# Mutations in an antibody Fv against a DUF4177 domain-containing protein

A tyrosine on a strand of the target, a DUF4177 domain-containing protein, meets both chains of the starting antibody Fv. Every structure and binding effect below comes from calculation, not experiment.

Target: MKYENTYLVFDVTKGPKTIIETLNAYGDEGWLCSSMLNIAGTNIVAFLTRALDEPKTEEKPSKEEEKINKLWSSGE

Starting Fv: VH: EVQLLESGGGLVQPGGSLRLSCAASGFSIRIIFMSWVRQAPGKGLEWVSAIIPVHGDTYYADSVKGRFTISRDNSKNTLYLQMNSLRAEDTAVYYCAKGIGPDPFFDFWGQGTLVTVSS VL: DIVMTQSPDSLAVSLGERATINCKSSQSLFDSVLNGNRLAWYQQKPGQPPKLLIYWASTRASGVPDRFSGSGSGTDFTLTISSLQAEDVAVYYCQQALSLPLTFGQGTKVEIK

This is the structural model for those sequences.
């Protein structure tokens, strides 16, 4: 069994609701959060893993000038 | 296998509208940084718009703000660009591009669809 | 906006020789949270979409030959083709991935001398 990995960066000031919603959205696509790190008390980096498997089902909208490492944990 | 297929380009007069589509397969656009990038004939690459994974916040280059709208339909795994009030300077090949997960490093691009805005 | 400036605008290199393309950003591309530089390189051949070569400044994308390498940090970055092949004739673009709007260099055309 092979695995692929990715990460997410969360801004802790946005609260846990955005984090949970993002993790659930990734979970719907087969990603499991494997670990989290706190960076300087202001960011959480989450690592996610997914088994490489053959898909079976089909399945499933300025903040201008925003730093990229905050965009992918959006809900701001 | 990842594929992106753009459609909807064509010839349009200034002030007109077009809607571009990008059908994605092999991955879910819901959790991927998705973007439109354009290239005017003989020119370089210009980022146009992006939609952020999951929550779907949208961002635009200043040159298109207020005229273009990016959106996605997660059930069809399709990205859209609604282009209104088109100008001659919008003439370009429009590419759909996917990031590596949430990051805007564009590892797959569609073939592009040509938009020509002229009288 | 982060301005990306490439040099040279074009370059001609003999087959098998080294080609070097420089990219300078108006601001540091270092991401202190993820501890890396948010810089990508793309190759574009006539009539084709761009192809990702390098991301995170020095990581080769899948399927990219090891004659392509990226280096640099902060504001100064380099793409090197260690032994130019005929199929490497293309325009090369750098791109910053630190902040929106995303911005590309103006491109460098590589030709065979």
């Amino acid at each position: 069994m092979k695995y692929e990995n990715t990460y997410l960066v969360f801004d802790v000031t946005k609260g846990p609701k955005t984090i949970i919603e993002t993790l659930n959205a990734y979970g719907d696509e087969g990603w499991l959060c494997s670990s989290m790190l706190n960076i300087a008390g202001t960011n959480i980096v989450a690592f996610l893993t997914r088994a490489l498997d053959e898909p079976k089902t089909e399945e499933k909208p300025s903040k201008e000038e925003e730093k990229i490492n905050k965009l992918w944990s959006s809900g701001e | 296998e990842v594929q992106l297929l753009e459609s909807g380009g064509g010839l349009v007069q200034p002030g007109g509208s077009l809607r571009l589509s990008c059908a994605a397969s092999g991955f879910s656009i819901r959790i991927i940084f998705m973007s439109w990038v354009r290239q005017a004939p003989g020119k370089g690459l210009e980022w146009v718009s992006a939609i952020i994974p999951v929550h779907g916040d949208t961002y635009y280059a200043d040159s298109v703000k207020g005229r273009f709208t990016i959106s996605r339909d997660n059930s069809k795994n399709t990205l859209y660009l609604q282009m209104n009030s088109l100008r001659a300077e919008d003439t370009a090949v429009y590419y759909c591009a996917k990031g590596i997960g949430p990051d805007p490093f564009f590892d797959f691009w569609g073939q592009g669809t040509l938009v020509t805005v002229s009288s | 906006d982060i301005v990306m400036t490439q040099s040279p605008d074009s370059l001609a290199v003999s087959l098998g020789e080294r080609a070097t393309i420089n990219c300078k950003s108006s601001q540091s591309l270092f991401d202190s949270v993820l501890n890396g530089n948010r810089l990508a390189w793309y190759q574009q051949k006539p009539g084709q979409p761009p192809k990702l070569l390098i991301y995170w400044a020095s990581t080769r994308a899948s399927g990219v030959p090891d004659r392509f390498s990226g280096s640099g940090s902060g504001t100064d970055f380099t793409l090197t083709i260690s032994s130019l092949q005929a199929e490497d004739v293309a325009v090369y673009y750098c791109q910053q991935a630190l902040s929106l709007p995303l911005t590309f260099g103006q491109g460098t055309k590589v030709e065979i001398k």

Numbering is sequential along each chain. H: and L: mark the antibody's heavy and light chains, and unprefixed residues belong to the target. Each variant is compared with the template, the best design so far.

## 1. Position H:102

P to S at position H:102 is predicted to stabilize the complex and enters the template. In CDR-H3, proline packs against W72, whereas serine only grazes L8 and Y26 in a shifted pose. Freeing the backbone from proline's ring may let the loop settle better.

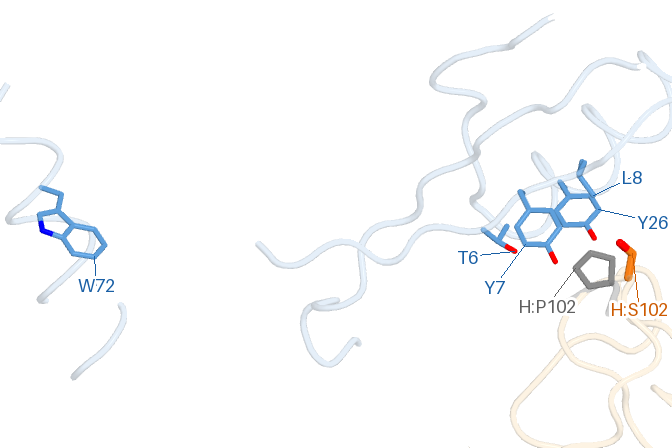
P to S at H:102 near Y7, L8, Y26 and W72, with the old side chain gray, the new one orange and target residues blue. These views use one predicted model apiece and draw its polar contacts as dashes; the text counts only contacts that most of the models share.

## 2. Position L:33

V to I at position L:33 leaves the modelled interaction about the same, so the template stands. This CDR-L1 residue keeps its packing on N43 but loses I39. The extra carbon apparently adds nothing useful.

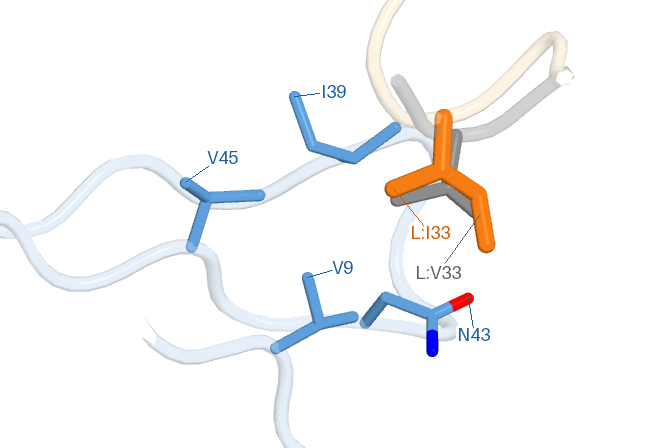
V to I at L:33, with V9, I39, N43 and V45.

## 3. Positions H:28, H:52 and H:101

With S to R at position H:28, I to E at H:52 and G to Y at H:101, the modelled interaction gets stronger, and all three are kept. H:Y101 packs on T6, Y26 and W31, where glycine made no lasting contact. H:R28 still lies against E29 but lacks serine's hydrogen bond, and H:52 has no stable contact before or after. The new aromatic packing is a plausible cause, though it is not isolated.

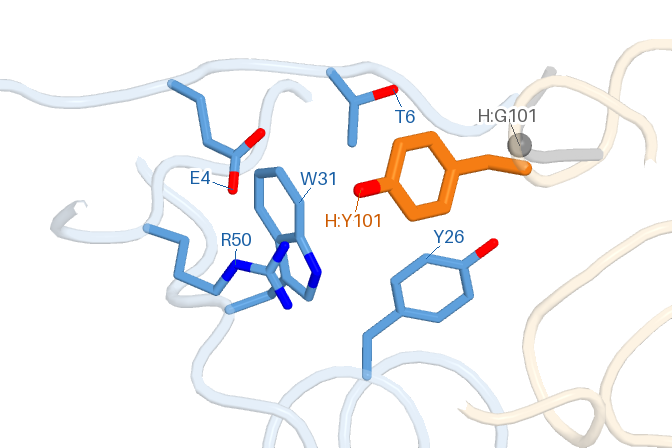
G to Y at H:101, with E4, T6, Y26, W31 and R50.

## 4. Positions H:28, H:54 and H:102

Combining R to N at position H:28, V to T at H:54 and S to N at H:102 is predicted to destabilize the complex sharply. H:N28 gains a hydrogen bond to E29, H:T54 retains packing on T22 and A25, and H:N102 only skims Y7, L8, V9 and Y26. These contacts do not explain the loss, and the template is unchanged.

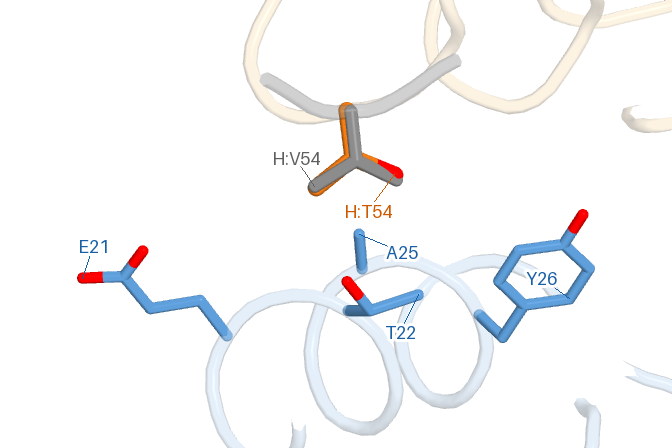
V to T at H:54, with E21, T22, A25 and Y26.

## 5. Position H:103

D to W at position H:103 makes the modelled interaction much weaker and is rejected. Tryptophan packs on Y7 and V9 but gives up aspartate's hydrogen bond to Y7. H:V54 gains Y26, while L:L34 loses V45. Bulk seems a poor substitute for a small polar partner of Y7.

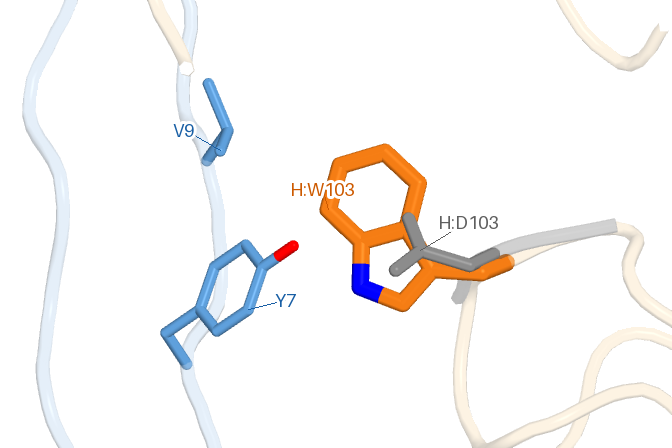
D to W at H:103, with Y7 and V9.

## 6. Positions H:101, H:103 and L:56

Y to F at position H:101, D to N at H:103 and W to R at L:56 are together predicted to destabilize the complex greatly, and none is kept. H:N103 preserves the hydrogen bond to Y7, but L:R56 loses the one tryptophan makes from CDR-L2. H:F101 loses Y26, and L:L34 loses V45. A looser hold on Y7 may contribute.

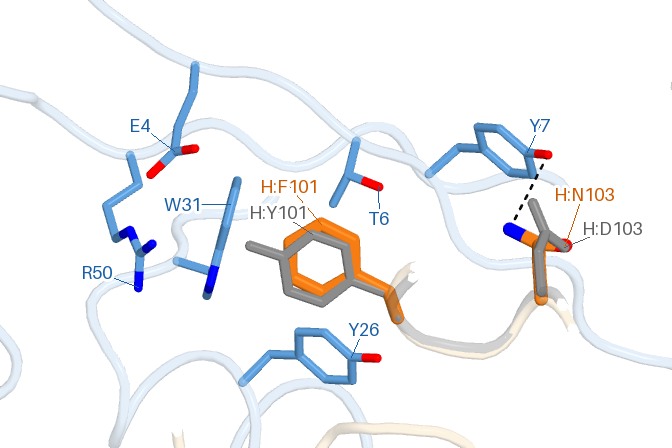
Y to F at H:101 and D to N at H:103, with E4, T6, Y7, Y26, W31 and R50.

## 7. Positions H:28 and H:103

The modelled interaction gets weaker with R to S at position H:28 and D to S at H:103, so both are dropped. H:S28 regains its hydrogen bond to E29. H:S103 still bonds to Y7 but no longer packs on it, and the bond from L:W56 to Y7 disappears. Serine may be too short here, although both mutations also remove a charge.

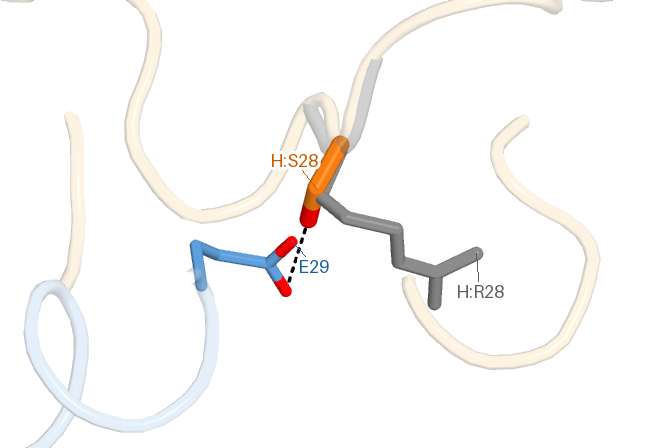
R to S at H:28, with E29.

## 8. Position L:97

A to S at position L:97 has little effect on the predicted stability and is not adopted. Neither residue holds a contact with the target from CDR-L3. Elsewhere, H:V54 gains packing on Y26 and H:Y101 a hydrogen bond to R50, without evident benefit.

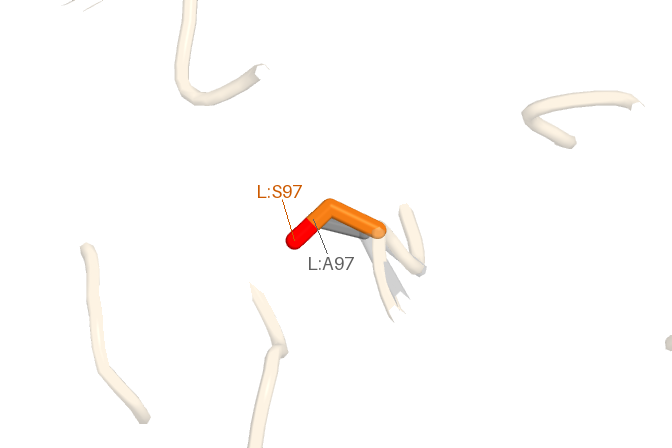
A to S at L:97, with the old binder overlaid on the new pose and no target residue close enough to draw.

## 9. Positions H:101, H:102 and L:34

Y to F at position H:101, S to N at H:102 and L to P at L:34 are jointly predicted to destabilize the complex, and the template stays. Proline keeps Y7 but loses leucine's packing on V9 and V45, probably leaving these nonpolar strand residues less well covered. L:V33 trades I39 for V9, H:F101 loses Y26, and L:W56 loses its bond to Y7. H:N102, like serine, makes only glancing contact.

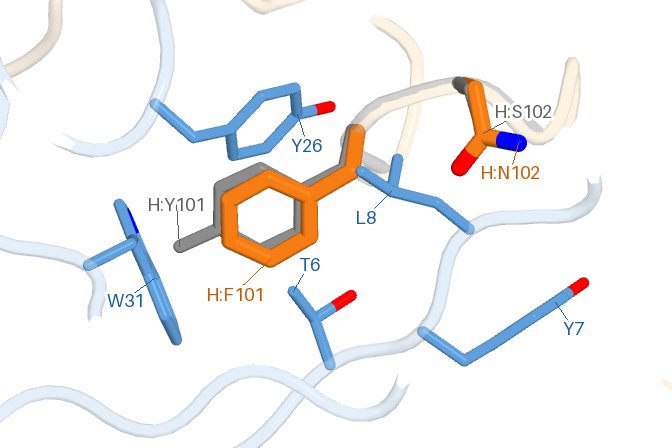
Y to F at H:101 and S to N at H:102, with T6, Y7, L8, Y26 and W31.

## 10. Position H:101

After Y to H at position H:101, the modelled interaction is essentially unchanged, and tyrosine stays. Histidine packs on T6 and W31 but not Y26. A smaller polar ring therefore appears sufficient, and the Y26 contact dispensable.

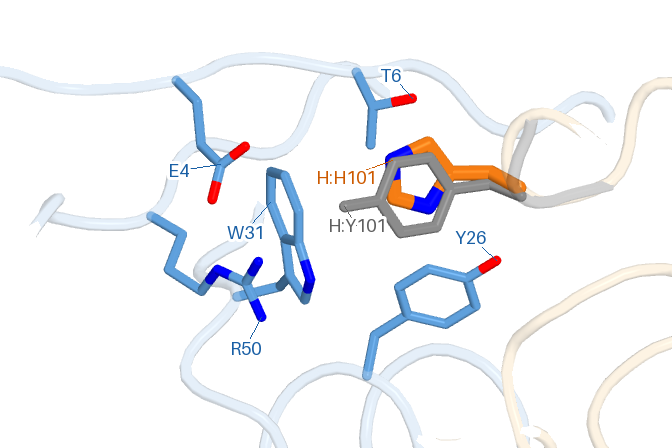
Y to H at H:101, with E4, T6, Y26, W31 and R50.

## 11. Positions H:101 and L:33

Y to G at position H:101 with V to P at L:33 makes the modelled interaction far weaker, and the pair is discarded. Glycine abandons T6 and W31 and only brushes Y26. L:P33 keeps N43 but loses I39. Isoleucine loses I39 without penalty in variant 2, which points toward the missing ring, though proline could also distort CDR-L1.

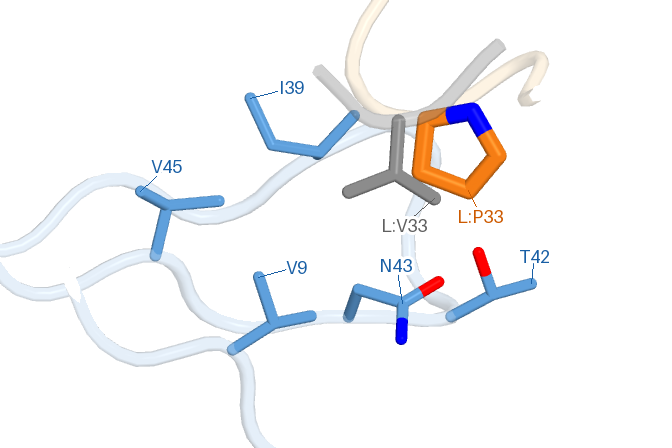
V to P at L:33, with V9, I39, T42, N43 and V45.

## 12. Positions H:104 and L:61

P to T at position H:104 and A to F at L:61 are predicted to stabilize the complex, and both join the template. Neither position has a lasting target contact before or after. However, H:Y101 exchanges Y26 for packing and a hydrogen bond on E4, and H:V54 gains Y26. The effect looks indirect, perhaps through a reshaped CDR-H3, and cannot be assigned to either mutation.

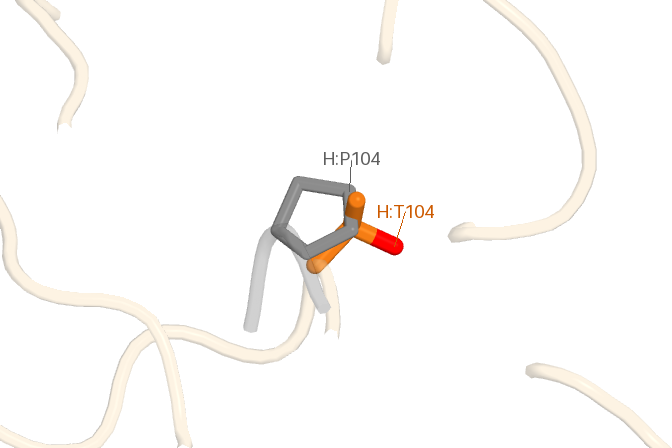
P to T at H:104, with no target residue close enough to draw.

## 13. Position H:102

S to T at position H:102 weakens the modelled interaction, so serine remains. In the current template, serine hydrogen-bonds to the backbone of Y7, whereas threonine only grazes Y7, L8 and Y26. H:Y101 swings from E4 back to Y26, which H:V54 releases. The added methyl group probably crowds a tight spot beside the strand.

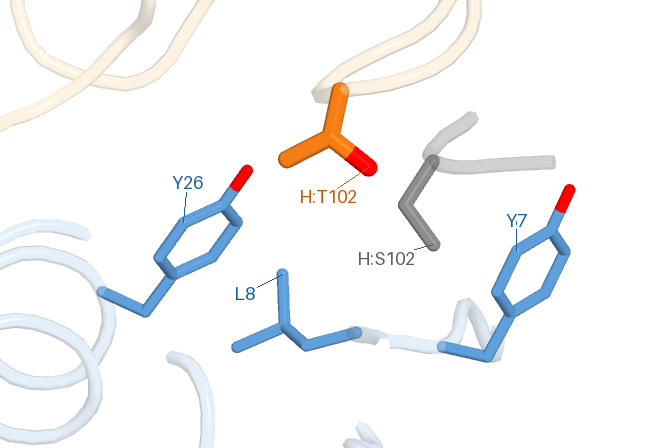
S to T at H:102, with Y7, L8 and Y26.

## 14. Positions H:31 and L:56

The pairing of I to F at position H:31 and W to F at L:56 is predicted to destabilize the complex and is set aside. H:F31 still packs on A25, Y26 and E29, but its backbone hydrogen bond to Y26 is gone. H:R28 leaves E29, and H:R30 loses A25 and its salt bridge to D28, suggesting that the ring pushes CDR-H1 off the helix. L:F56 lacks tryptophan's NH group and loses the bond to Y7.

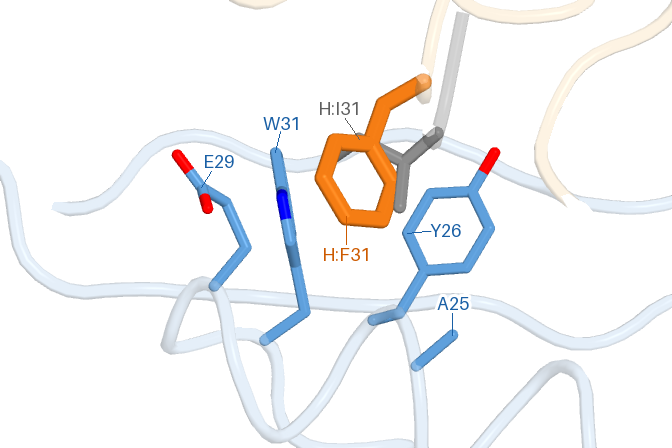
I to F at H:31, with A25, Y26, E29 and W31.

## 15. Positions H:28, H:55 and H:101

With R to S at position H:28, H to E at H:55 and Y to L at H:101, the modelled interaction gets much weaker, and the template is retained. H:S28 still packs on E29, and H:E55 keeps T18 while adding a salt bridge to K14. Leucine packs on T6, Y26 and W31 but cannot make tyrosine's hydrogen bonds to E4 and R50. The pose shifts, H:S102 loses its bond to Y7, and H:V54 loses Y26. The new salt bridge apparently cannot offset these losses.

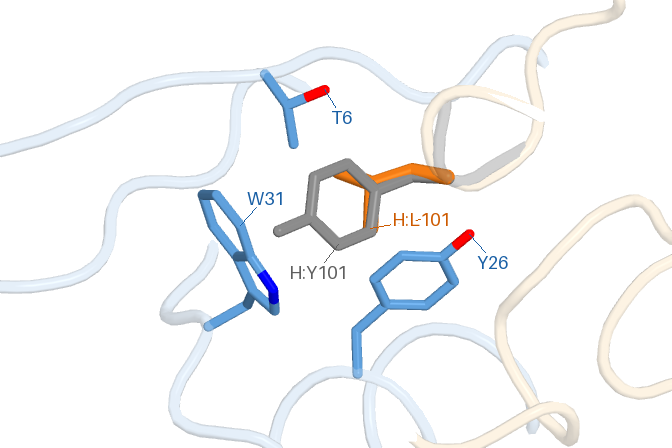
Y to L at H:101, with T6, Y26 and W31.

## 16. Positions H:54, H:101 and H:102

V to F at position H:54, Y to L at H:101 and S to N at H:102 are predicted to destabilize the complex severely, and none is carried forward. The model finds no reliable binding arrangement, so new contacts cannot be described. The replaced residues pack on the helix and bond to E4, R50 and the Y7 backbone, and disturbing them together may be too much.

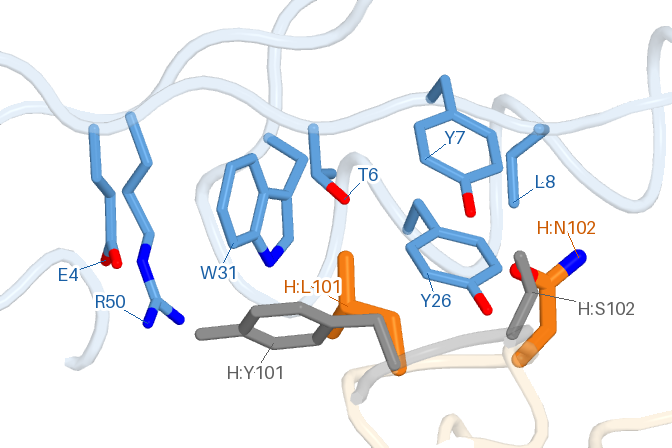
Y to L at H:101 and S to N at H:102, with E4, T6, Y7, L8, Y26, W31 and R50.

## 17. Position H:54

V to R at position H:54 leaves the modelled interaction far weaker and is rejected. In CDR-H2, valine packs on T22, A25 and Y26. Arginine instead reaches F10 and the V9 backbone, while its own backbone bonds to T22. H:H55 gains K14, but H:R30 loses its salt bridge to D28, H:Y101 its packing on E4, and L:W56 its bond to Y7. The long, charged side chain seems to unseat the wider interface.

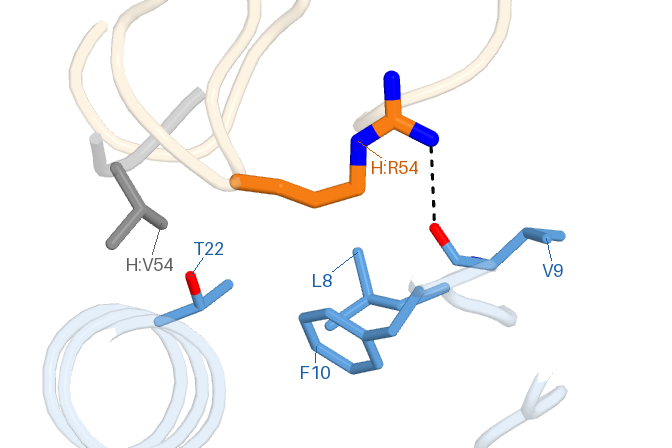
V to R at H:54, with L8, V9, F10 and T22.

## The final design

Variant 12 is the best overall. It carries H:R28, H:E52, H:Y101, H:S102, H:T104 and L:F61. Its modelled interaction is far stronger than that of the starting Fv, and its interface is predicted with confidence.

Final Fv: VH: EVQLLESGGGLVQPGGSLRLSCAASGFRIRIIFMSWVRQAPGKGLEWVSAIEPVHGDTYYADSVKGRFTISRDNSKNTLYLQMNSLRAEDTAVYYCAKGIYSDTFFDFWGQGTLVTVSS VL: DIVMTQSPDSLAVSLGERATINCKSSQSLFDSVLNGNRLAWYQQKPGQPPKLLIYWASTRFSGVPDRFSGSGSGTDFTLTISSLQAEDVAVYYCQQALSLPLTFGQGTKVEIK

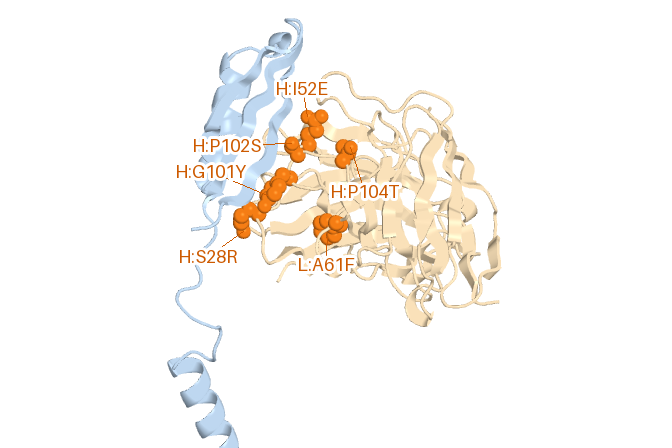
The final complex, with the target pale blue, the binder pale orange and side chains that differ from the start as orange spheres.

## What the predictions favor

On the strands, the predictions favor a polar ring at H:101 against T6 and W31, with tyrosine also bonding to E4 and R50. Y7 is best served by a small serine at H:102 for its backbone, along with hydrogen bonds from H:D103 and L:W56. Aliphatic L:V33 and L:L34 cover V9, I39, N43 and V45.

On the helix, compact nonpolar residues at H:31 and H:54 suit T22, A25 and Y26, while H:R30 pairs with D28 and H:R28 lies against E29.

Single mutations argue against arginine at H:54, threonine at H:102 and tryptophan at H:103. Removing the H:101 ring or replacing L:W56 also looks unfavorable, though only in combined variants. An added hydrogen bond or salt bridge is not expected to help when the established contacts are lost with it.